# Editing a minibinder against a CBS domain-containing protein

The target, a CBS domain-containing protein from Paenibacillaceae: MKVRDFMIKDVHTVNENAKVSDILQLFVSKRINGAPVVDEAGRLMGMVSDGDILRYINPSRQTVYDMFSYVFVQQPEELEEALSYKTGTPARKIMKKNAQFVSPDQDLEEALGILAKHHFKKLPVVNADKQVVGVISRGDLLKQIATRLNELNRDTVGS

The starting binder, 65 residues long: SYDDFYDDDSWYGDDDDDFYRNPRIRRILYLAEEALYGERRGKLSADDFEFFRAIARAFMAALDQ

Backbone model:
Amino acid sequence: MKVRDFMIKDVHTVNENAKVSDILQLFVSKRINGAPVVDEAGRLMGMVSDGDILRYINPSRQTVYDMFSYVFVQQPEELEEALSYKTGTPARKIMKKNAQFVSPDQDLEEALGILAKHHFKKLPVVNADKQVVGVISRGDLLKQIATRLNELNRDTVGS
Amino acid sequence: SYDDFYDDDSWYGDDDDDFYRNPRIRRILYLAEEALYGERRGKLSADDFEFFRAIARAFMAALDQ
Repeated sequence: MKVRDFMIKDVHTVNENAKVSDILQLFVSKRINGAPVVDEAGRLMGMVSDGDILRYINPSRQTVYDMFSYVFVQQPEELEEALSYKTGTPARKIMKKNAQFVSPDQDLEEALGILAKHHFKKLPVVNADKQVVGVISRGDLLKQIATRLNELNRDTVGS
Repeated sequence: SYDDFYDDDSWYGDDDDDFYRNPRIRRILYLAEEALYGERRGKLSADDFEFFRAIARAFMAALDQ
């Protein structure tokens, strides 16, 4: 079993020069809360999350709840106003640089060990040229288990 | 899942109690173990057996409290 056979290939990435405002827009529009940060060649530079952005802007004055409330209920202009003086900062300035990753040719069991040991939800998959080519997600792996269980149960007992 | 709203801080989270407390996730893991070693054992293909076993070995220990 190889990582490439179980990875999600349609991964959303952030360019290292992308501004905080662009990252937040991507997170809202794609309904994600984190992404790999890449260079122009798609090589992994780090990881960024909504938590990293919140800690950068002003962690004592704004909570994840208030940010999500404004994004889903309020106009985007109110969010931009709250972030206005820091929204031009590039992703490479706020990202976590020591990203753990796996290769597509790596055994799946090795990737699972990393996910479980470090309580990671997701791991970027990086090829020999250091380019991001996918993501391994524990939630997606469980959906794949559920799919195979449904196929096993289709014969007689499960409906 | 891409619509994973419970994964809200980082890719490197410490939210294992919410993940392993989810009754849907727990059901999937228990059903996978039943397919491996329970009454329905021997019904999985060799590839599916290895996959289910790898998932169970990685995550079932967290369910035992």

The site has two parts. Target helices present a hydrophobic surface, including L112, L141, L142, I145 and L149, which the binder covers with two helices. Nearby, target strands supply G34, P36, M47, K122 and V135, which surround W11 from the binder's long N-terminal loop.

Every structure and binding effect described here is predicted by computation, not measured. Each step edits the template, meaning the best design so far.

## Step 1: A62F

A62F is predicted to be helpful. The alanine, late in binder helix 2, has no lasting contact, whereas phenylalanine reaches target A116 and K117, probably extending the buried surface. Binder Y20 also gains a hydrogen bond to the backbone of target A116. This design becomes the template.

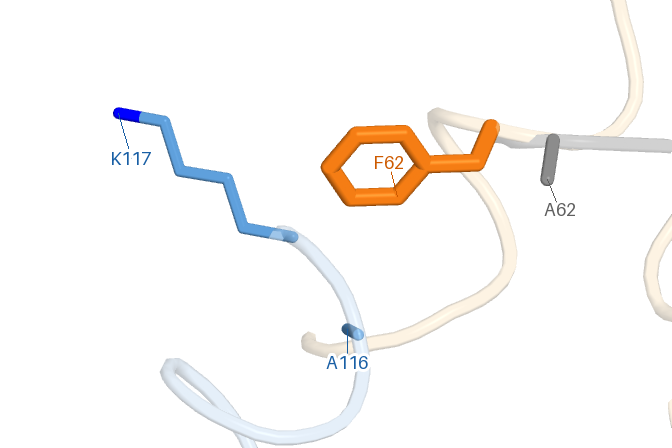
A62F beside target A116 and K117, with the old side chain gray, the new one orange and target residues blue. Throughout, dashed lines are the polar contacts of just the one model drawn; some don't hold up in repeat predictions, and the text doesn't count them.

## Step 2: D9Q, Y12F, D14P, Y20V

With D9Q, Y12F, D14P and Y20V, predicted affinity decreases sharply. In the binder loop, neutral Q9 gives up a salt bridge and backbone hydrogen bond to target K122, and V20 loses the bond to target A116. F12 still rests on target M47 and F120, while position 14 stays peripheral. The lost polar contacts are plausible causes, though none is isolated.

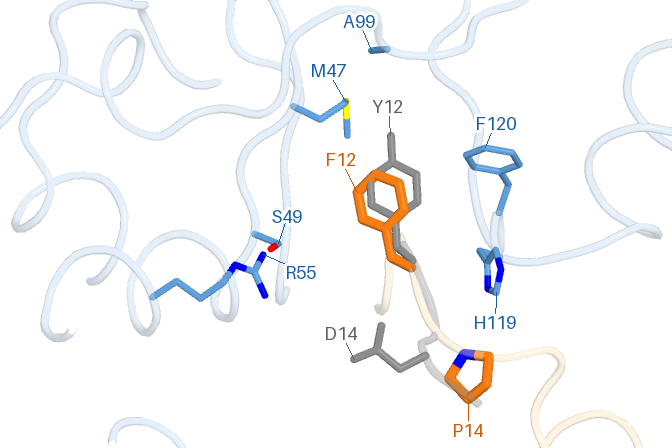
Y12F and D14P near target M47, R55, H119 and F120.

## Step 3: S10T, A32W, R40I, R57Y

Together, S10T, A32W, R40I and R57Y are predicted to be very harmful. The variant has no reliable placement, so its contacts cannot explain why. Binder A32 previously grazed target I145 and L149, and tryptophan may be too large there.

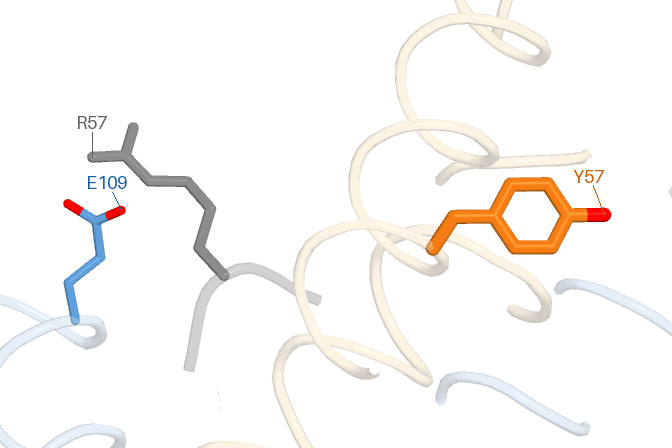
R57Y overlaid on the template's pose, beside target E109.

## Step 4: E50T

E50T alone greatly decreases predicted affinity. Both side chains touch target M1 from helix 2, but the binder shifts: its W11 loses target L123 and P124, and its Y20 loses the bond to target A116. An edit can thus keep its local contact while disturbing distant ones.

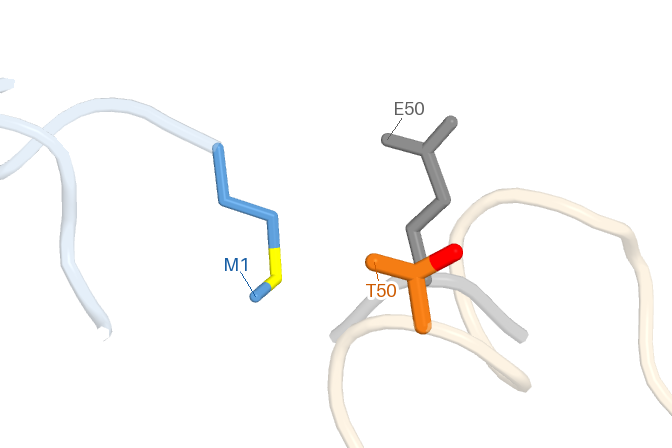
E50T beside target M1.

## Step 5: F5Y, Y20V, F51L, F52I

Predicted affinity decreases steeply with F5Y, Y20V, F51L and F52I. Binder position 5 leaves target G139, L142 and K143, and V20 cannot make tyrosine's hydrogen bond. In helix 2, L51 no longer reaches target L108, L141 or Q144, and I52 loses target R148. The smaller side chains probably cover this surface less fully than rings do.

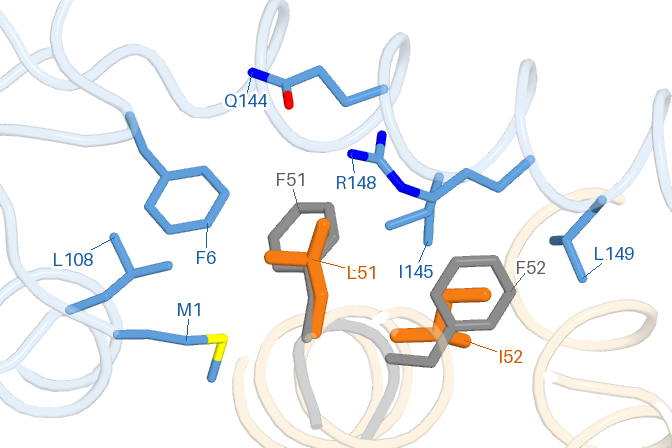
F51L and F52I among target F6, L108, I145, R148 and L149.

## Step 6: I25F, A32L, R40S, A58N

The set I25F, A32L, R40S and A58N is predicted to be strongly harmful. Binder L32 gains packing on target I145, and N58 a hydrogen bond to target E109, while S40 loses the bond to target N153. The binder also shifts, separating its W11 from target L123 and breaking its Y20 hydrogen bond. The added bulk may be displacing it.

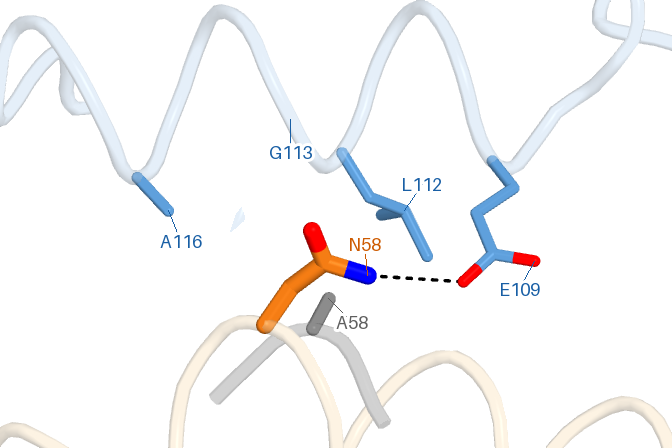
A58N near target E109, L112, G113 and A116.

## Step 7: D3S, W11F, A35V, F59M

D3S, W11F, A35V and F59M bring a large decrease in predicted affinity, with no dependable pose. The template's W11 packs against the target strands and hydrogen-bonds to the backbone of target G34. Phenylalanine is smaller and lacks the ring NH, making it a likely contributor.

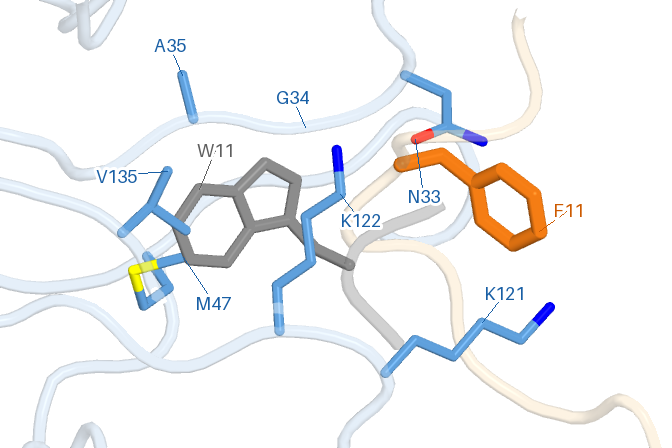
W11F on the template's pose, among target G34, M47, K122 and V135.

## Step 8: D9N, I28L, R40Q, A58L

Combining D9N, I28L, R40Q and A58L is predicted to be very harmful, and the binder's position becomes uncertain. Its N9 lacks the charge for the salt bridge to target K122, and leucine at 58 may crowd target L112. Either could contribute.

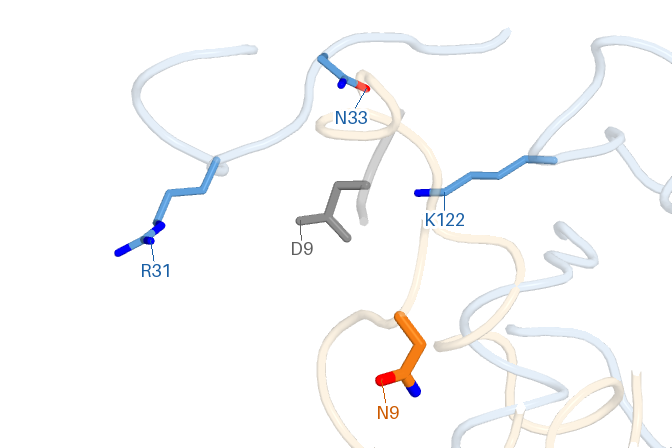
D9N on the template's pose, near target R31, N33 and K122.

## Step 9: Y2Q, W11M, I28F, E50W

After Y2Q, W11M, I28F and E50W, predicted affinity decreases greatly and no clear binding mode remains. Methionine offers neither the broad ring nor the side-chain hydrogen-bond donor of binder W11. The binder also loses the Y2 ring, which lay against target A146, L149 and N150, so the cause may be shared.

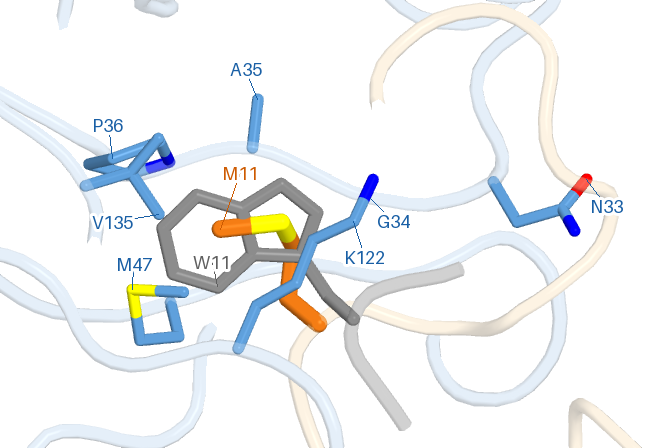
W11M among target G34, P36, M47, K122 and V135.

## Step 10: F51L

By itself, F51L is predicted to be severely harmful, leaving no trustworthy pose. Binder F51 spans target F6, L108, L141, Q144, I145 and R148. Leucine is also hydrophobic, so the ring's size and shape seem to matter. This edit could be enough to account for step 5.

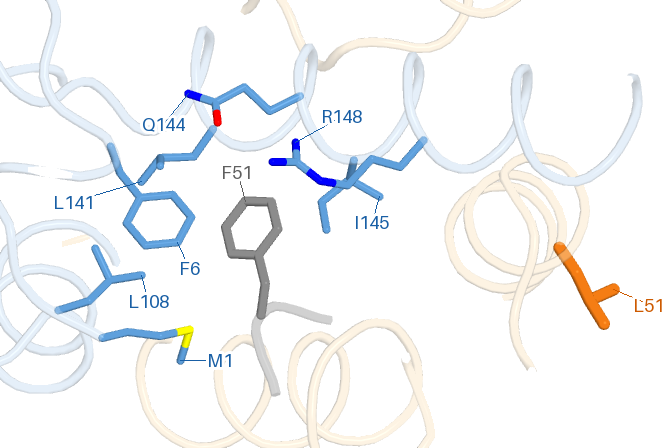
F51L on the template's pose, among target F6, L108, L141 and I145.

## Step 11: I28L

I28L is predicted to be harmless, leaving the design about level. From binder helix 1, leucine keeps target I145 and A146 and adds L142, as suits a similar hydrophobic residue. Elsewhere, binder F51 gains target M1 and binder W11 loses target A35. The template keeps isoleucine.

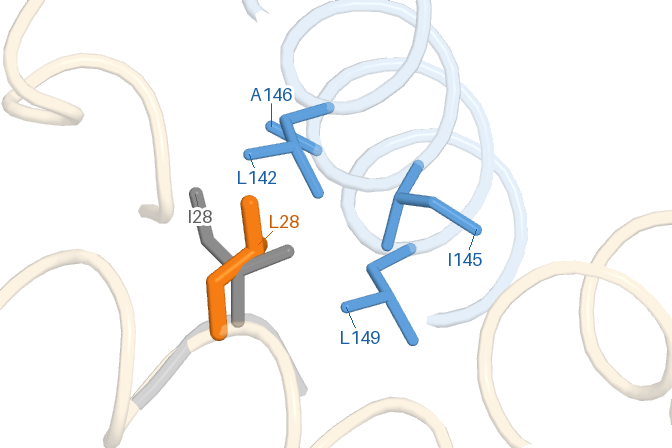
I28L beside target L142, I145, A146 and L149.

## Step 12: F52W

Predicted affinity decreases sharply with F52W, and the binder cannot be placed reliably. Its F52 fits against target I145, R148 and L149, where a larger double ring probably lacks room.

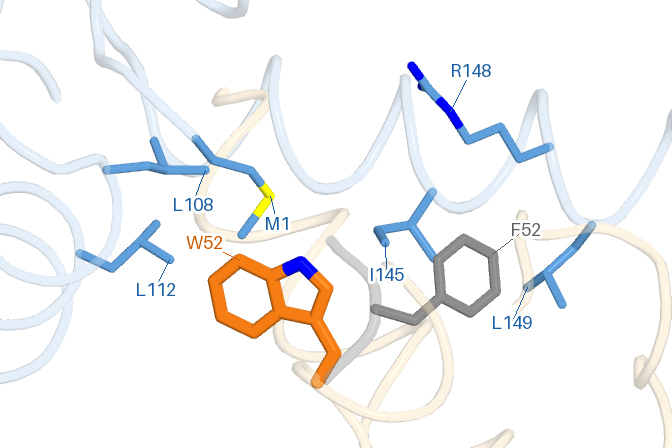
F52W on the template's pose, near target I145, R148 and L149.

## Step 13: A58I

A58I is predicted to be highly harmful and gives no convincing pose. The methyl of binder A58 already touches target L112, suggesting a gap too narrow for isoleucine. The asparagine and leucine variants in steps 6 and 8 fit that reading.

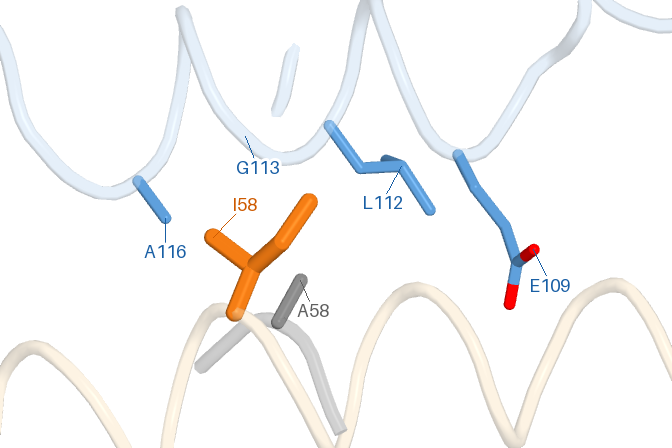
A58I on the template's pose, near target E109, L112, G113 and A116.

## Step 14: Y6F, S10G, G13A, R40L

With Y6F, S10G, G13A and R40L, predicted affinity increases. Binder F6 settles onto target L142 and K143, where tyrosine made no lasting contact. Binder A13 keeps its backbone bond to target H119 and adds packing on H118, H119 and K121. Binder G10 loses packing on target K121 but retains its backbone bond to N33, while binder L40 gives up target L152 and N153.

Elsewhere, binder D17 gains a salt bridge to target R138, and binder Y20 meets target H118. A better-seated loop may outweigh the losses, although no single edit can take the credit. All four enter the template.

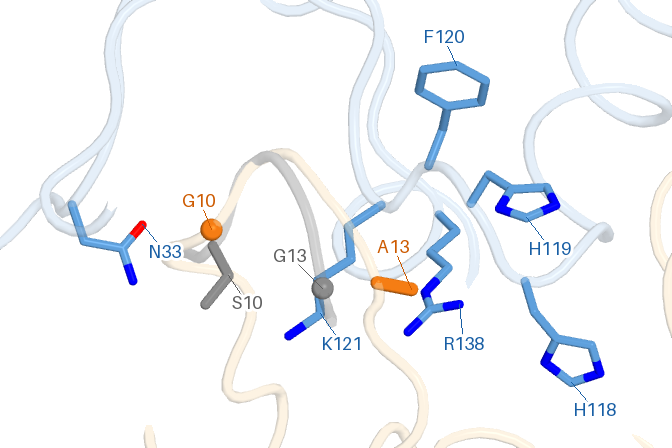
G13A and S10G near target N33, H118, H119 and K121.

## Step 15: I28L

On this template, I28L is predicted to be harmful. Leucine again adds target L142, but binder W11 loses its backbone bond to target K122, and binder A13 and Y20 both lose target H118. Those losses apparently outweigh new helix 2 packing on target E109 and K117. An edit's effect can depend on its background.

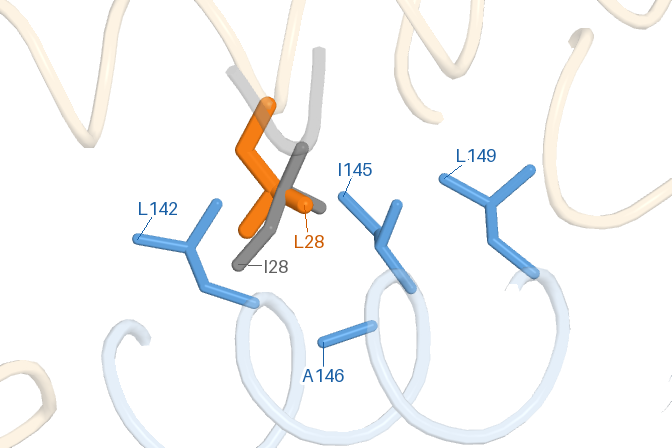
I28L among target L142, I145, A146 and L149.

## Step 16: A56V

A56V greatly decreases predicted affinity and leaves the pose unresolved. Binder A56 has no persistent target contact, so the interface offers no explanation. Valine may disturb helix 2 or its packing within the binder.

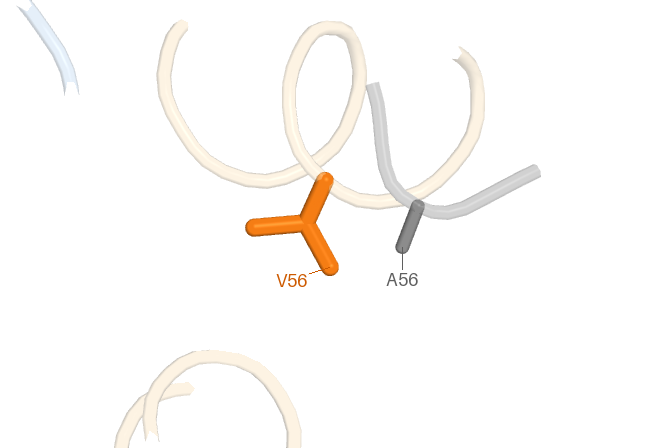
A56V, with no target residue close enough to draw.

## Step 17: A13G, I25T, K43R, A56L

A13G, I25T, K43R and A56L are predicted to be very harmful together, with no reliable placement. Glycine removes the methyl beside target H118, H119 and K121, threonine adds polarity where isoleucine met target L142, and binder position 56 grows again. Their contributions cannot be separated.

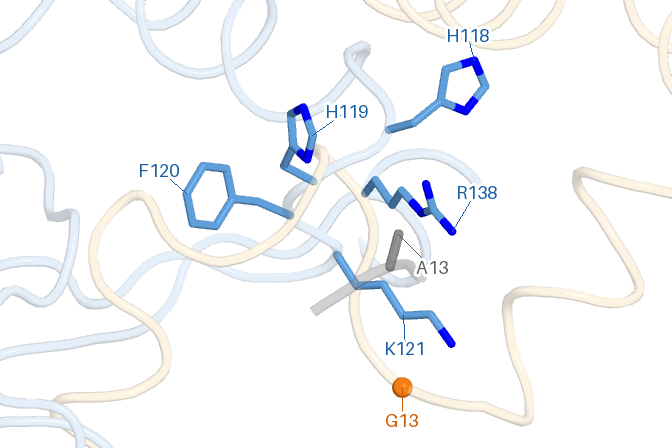
A13G on the template's pose, near target H118, H119 and K121.

## Step 18: G10P, A13E, Y20R, E50M

Predicted affinity decreases steeply with G10P, A13E, Y20R and E50M, and the pose becomes doubtful. Proline may distort the binder backbone that bonds to target N33, while glutamate may overfill the space beside target H119. Binder positions 20 and 50 could also contribute.

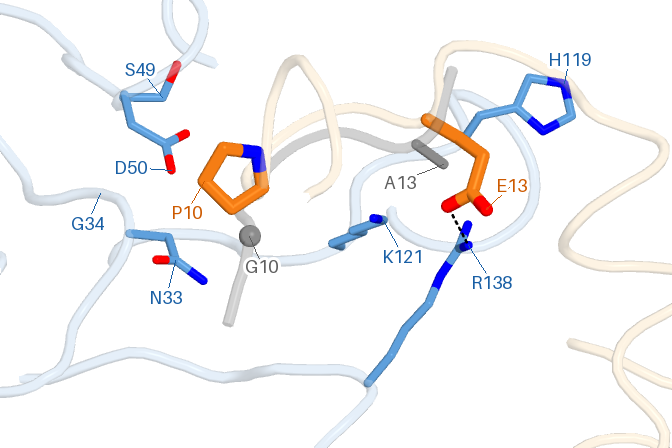
A13E and G10P near target N33, H119 and K121.

## Step 19: F19H, I28L, L31Y, F51A

The combination F19H, I28L, L31Y and F51A is predicted to be severely harmful, yielding no credible pose. Removing the binder's F51 ring is a likely cause, given step 10. Its H19 and Y31 also add polarity at positions that touched target L142 and L149, respectively.

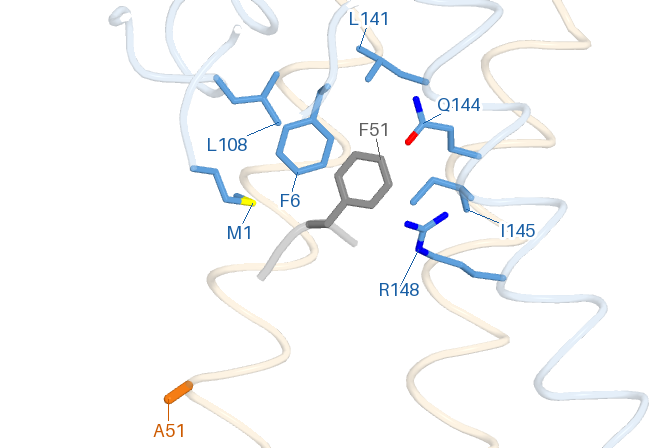
F51A on the template's pose, among target F6, L108, L141 and I145.

## What this target wants from a binder

The best design carries Y6F, S10G, G13A, R40L and A62F, and its predicted affinity is far above the start's: SYDDFFDDDGWYADDDDDFYRNPRIRRILYLAEEALYGELRGKLSADDFEFFRAIARAFMAFLDQ

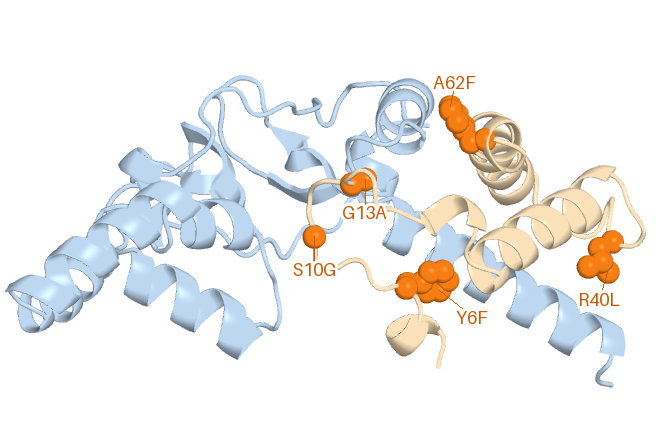
The final complex, with the target pale blue, the binder pale orange and side chains that differ from the start as orange spheres.

In the binder loop, the predictions favor tryptophan at 11 against the target strands, held by neighboring backbone hydrogen bonds, and tyrosine at 20 bonding to target A116. Aspartate at 9, small residues at 10 and 13, and phenylalanine at 6 also appear suitable, though all these loop preferences come from combined edits.

In binder helix 2, they favor phenylalanine at 51 and 52 around target I145, another at 62 beside target A116, glutamate at 50, and alanine at 56 and 58. Isoleucine is the safer choice at binder position 28, while arginine at 40 appears dispensable.

The predictions argue against shrinking the binder's W11 or F51, enlarging its F52, A56 or A58, and accepting a new helix contact that loosens the loop's hold on the target.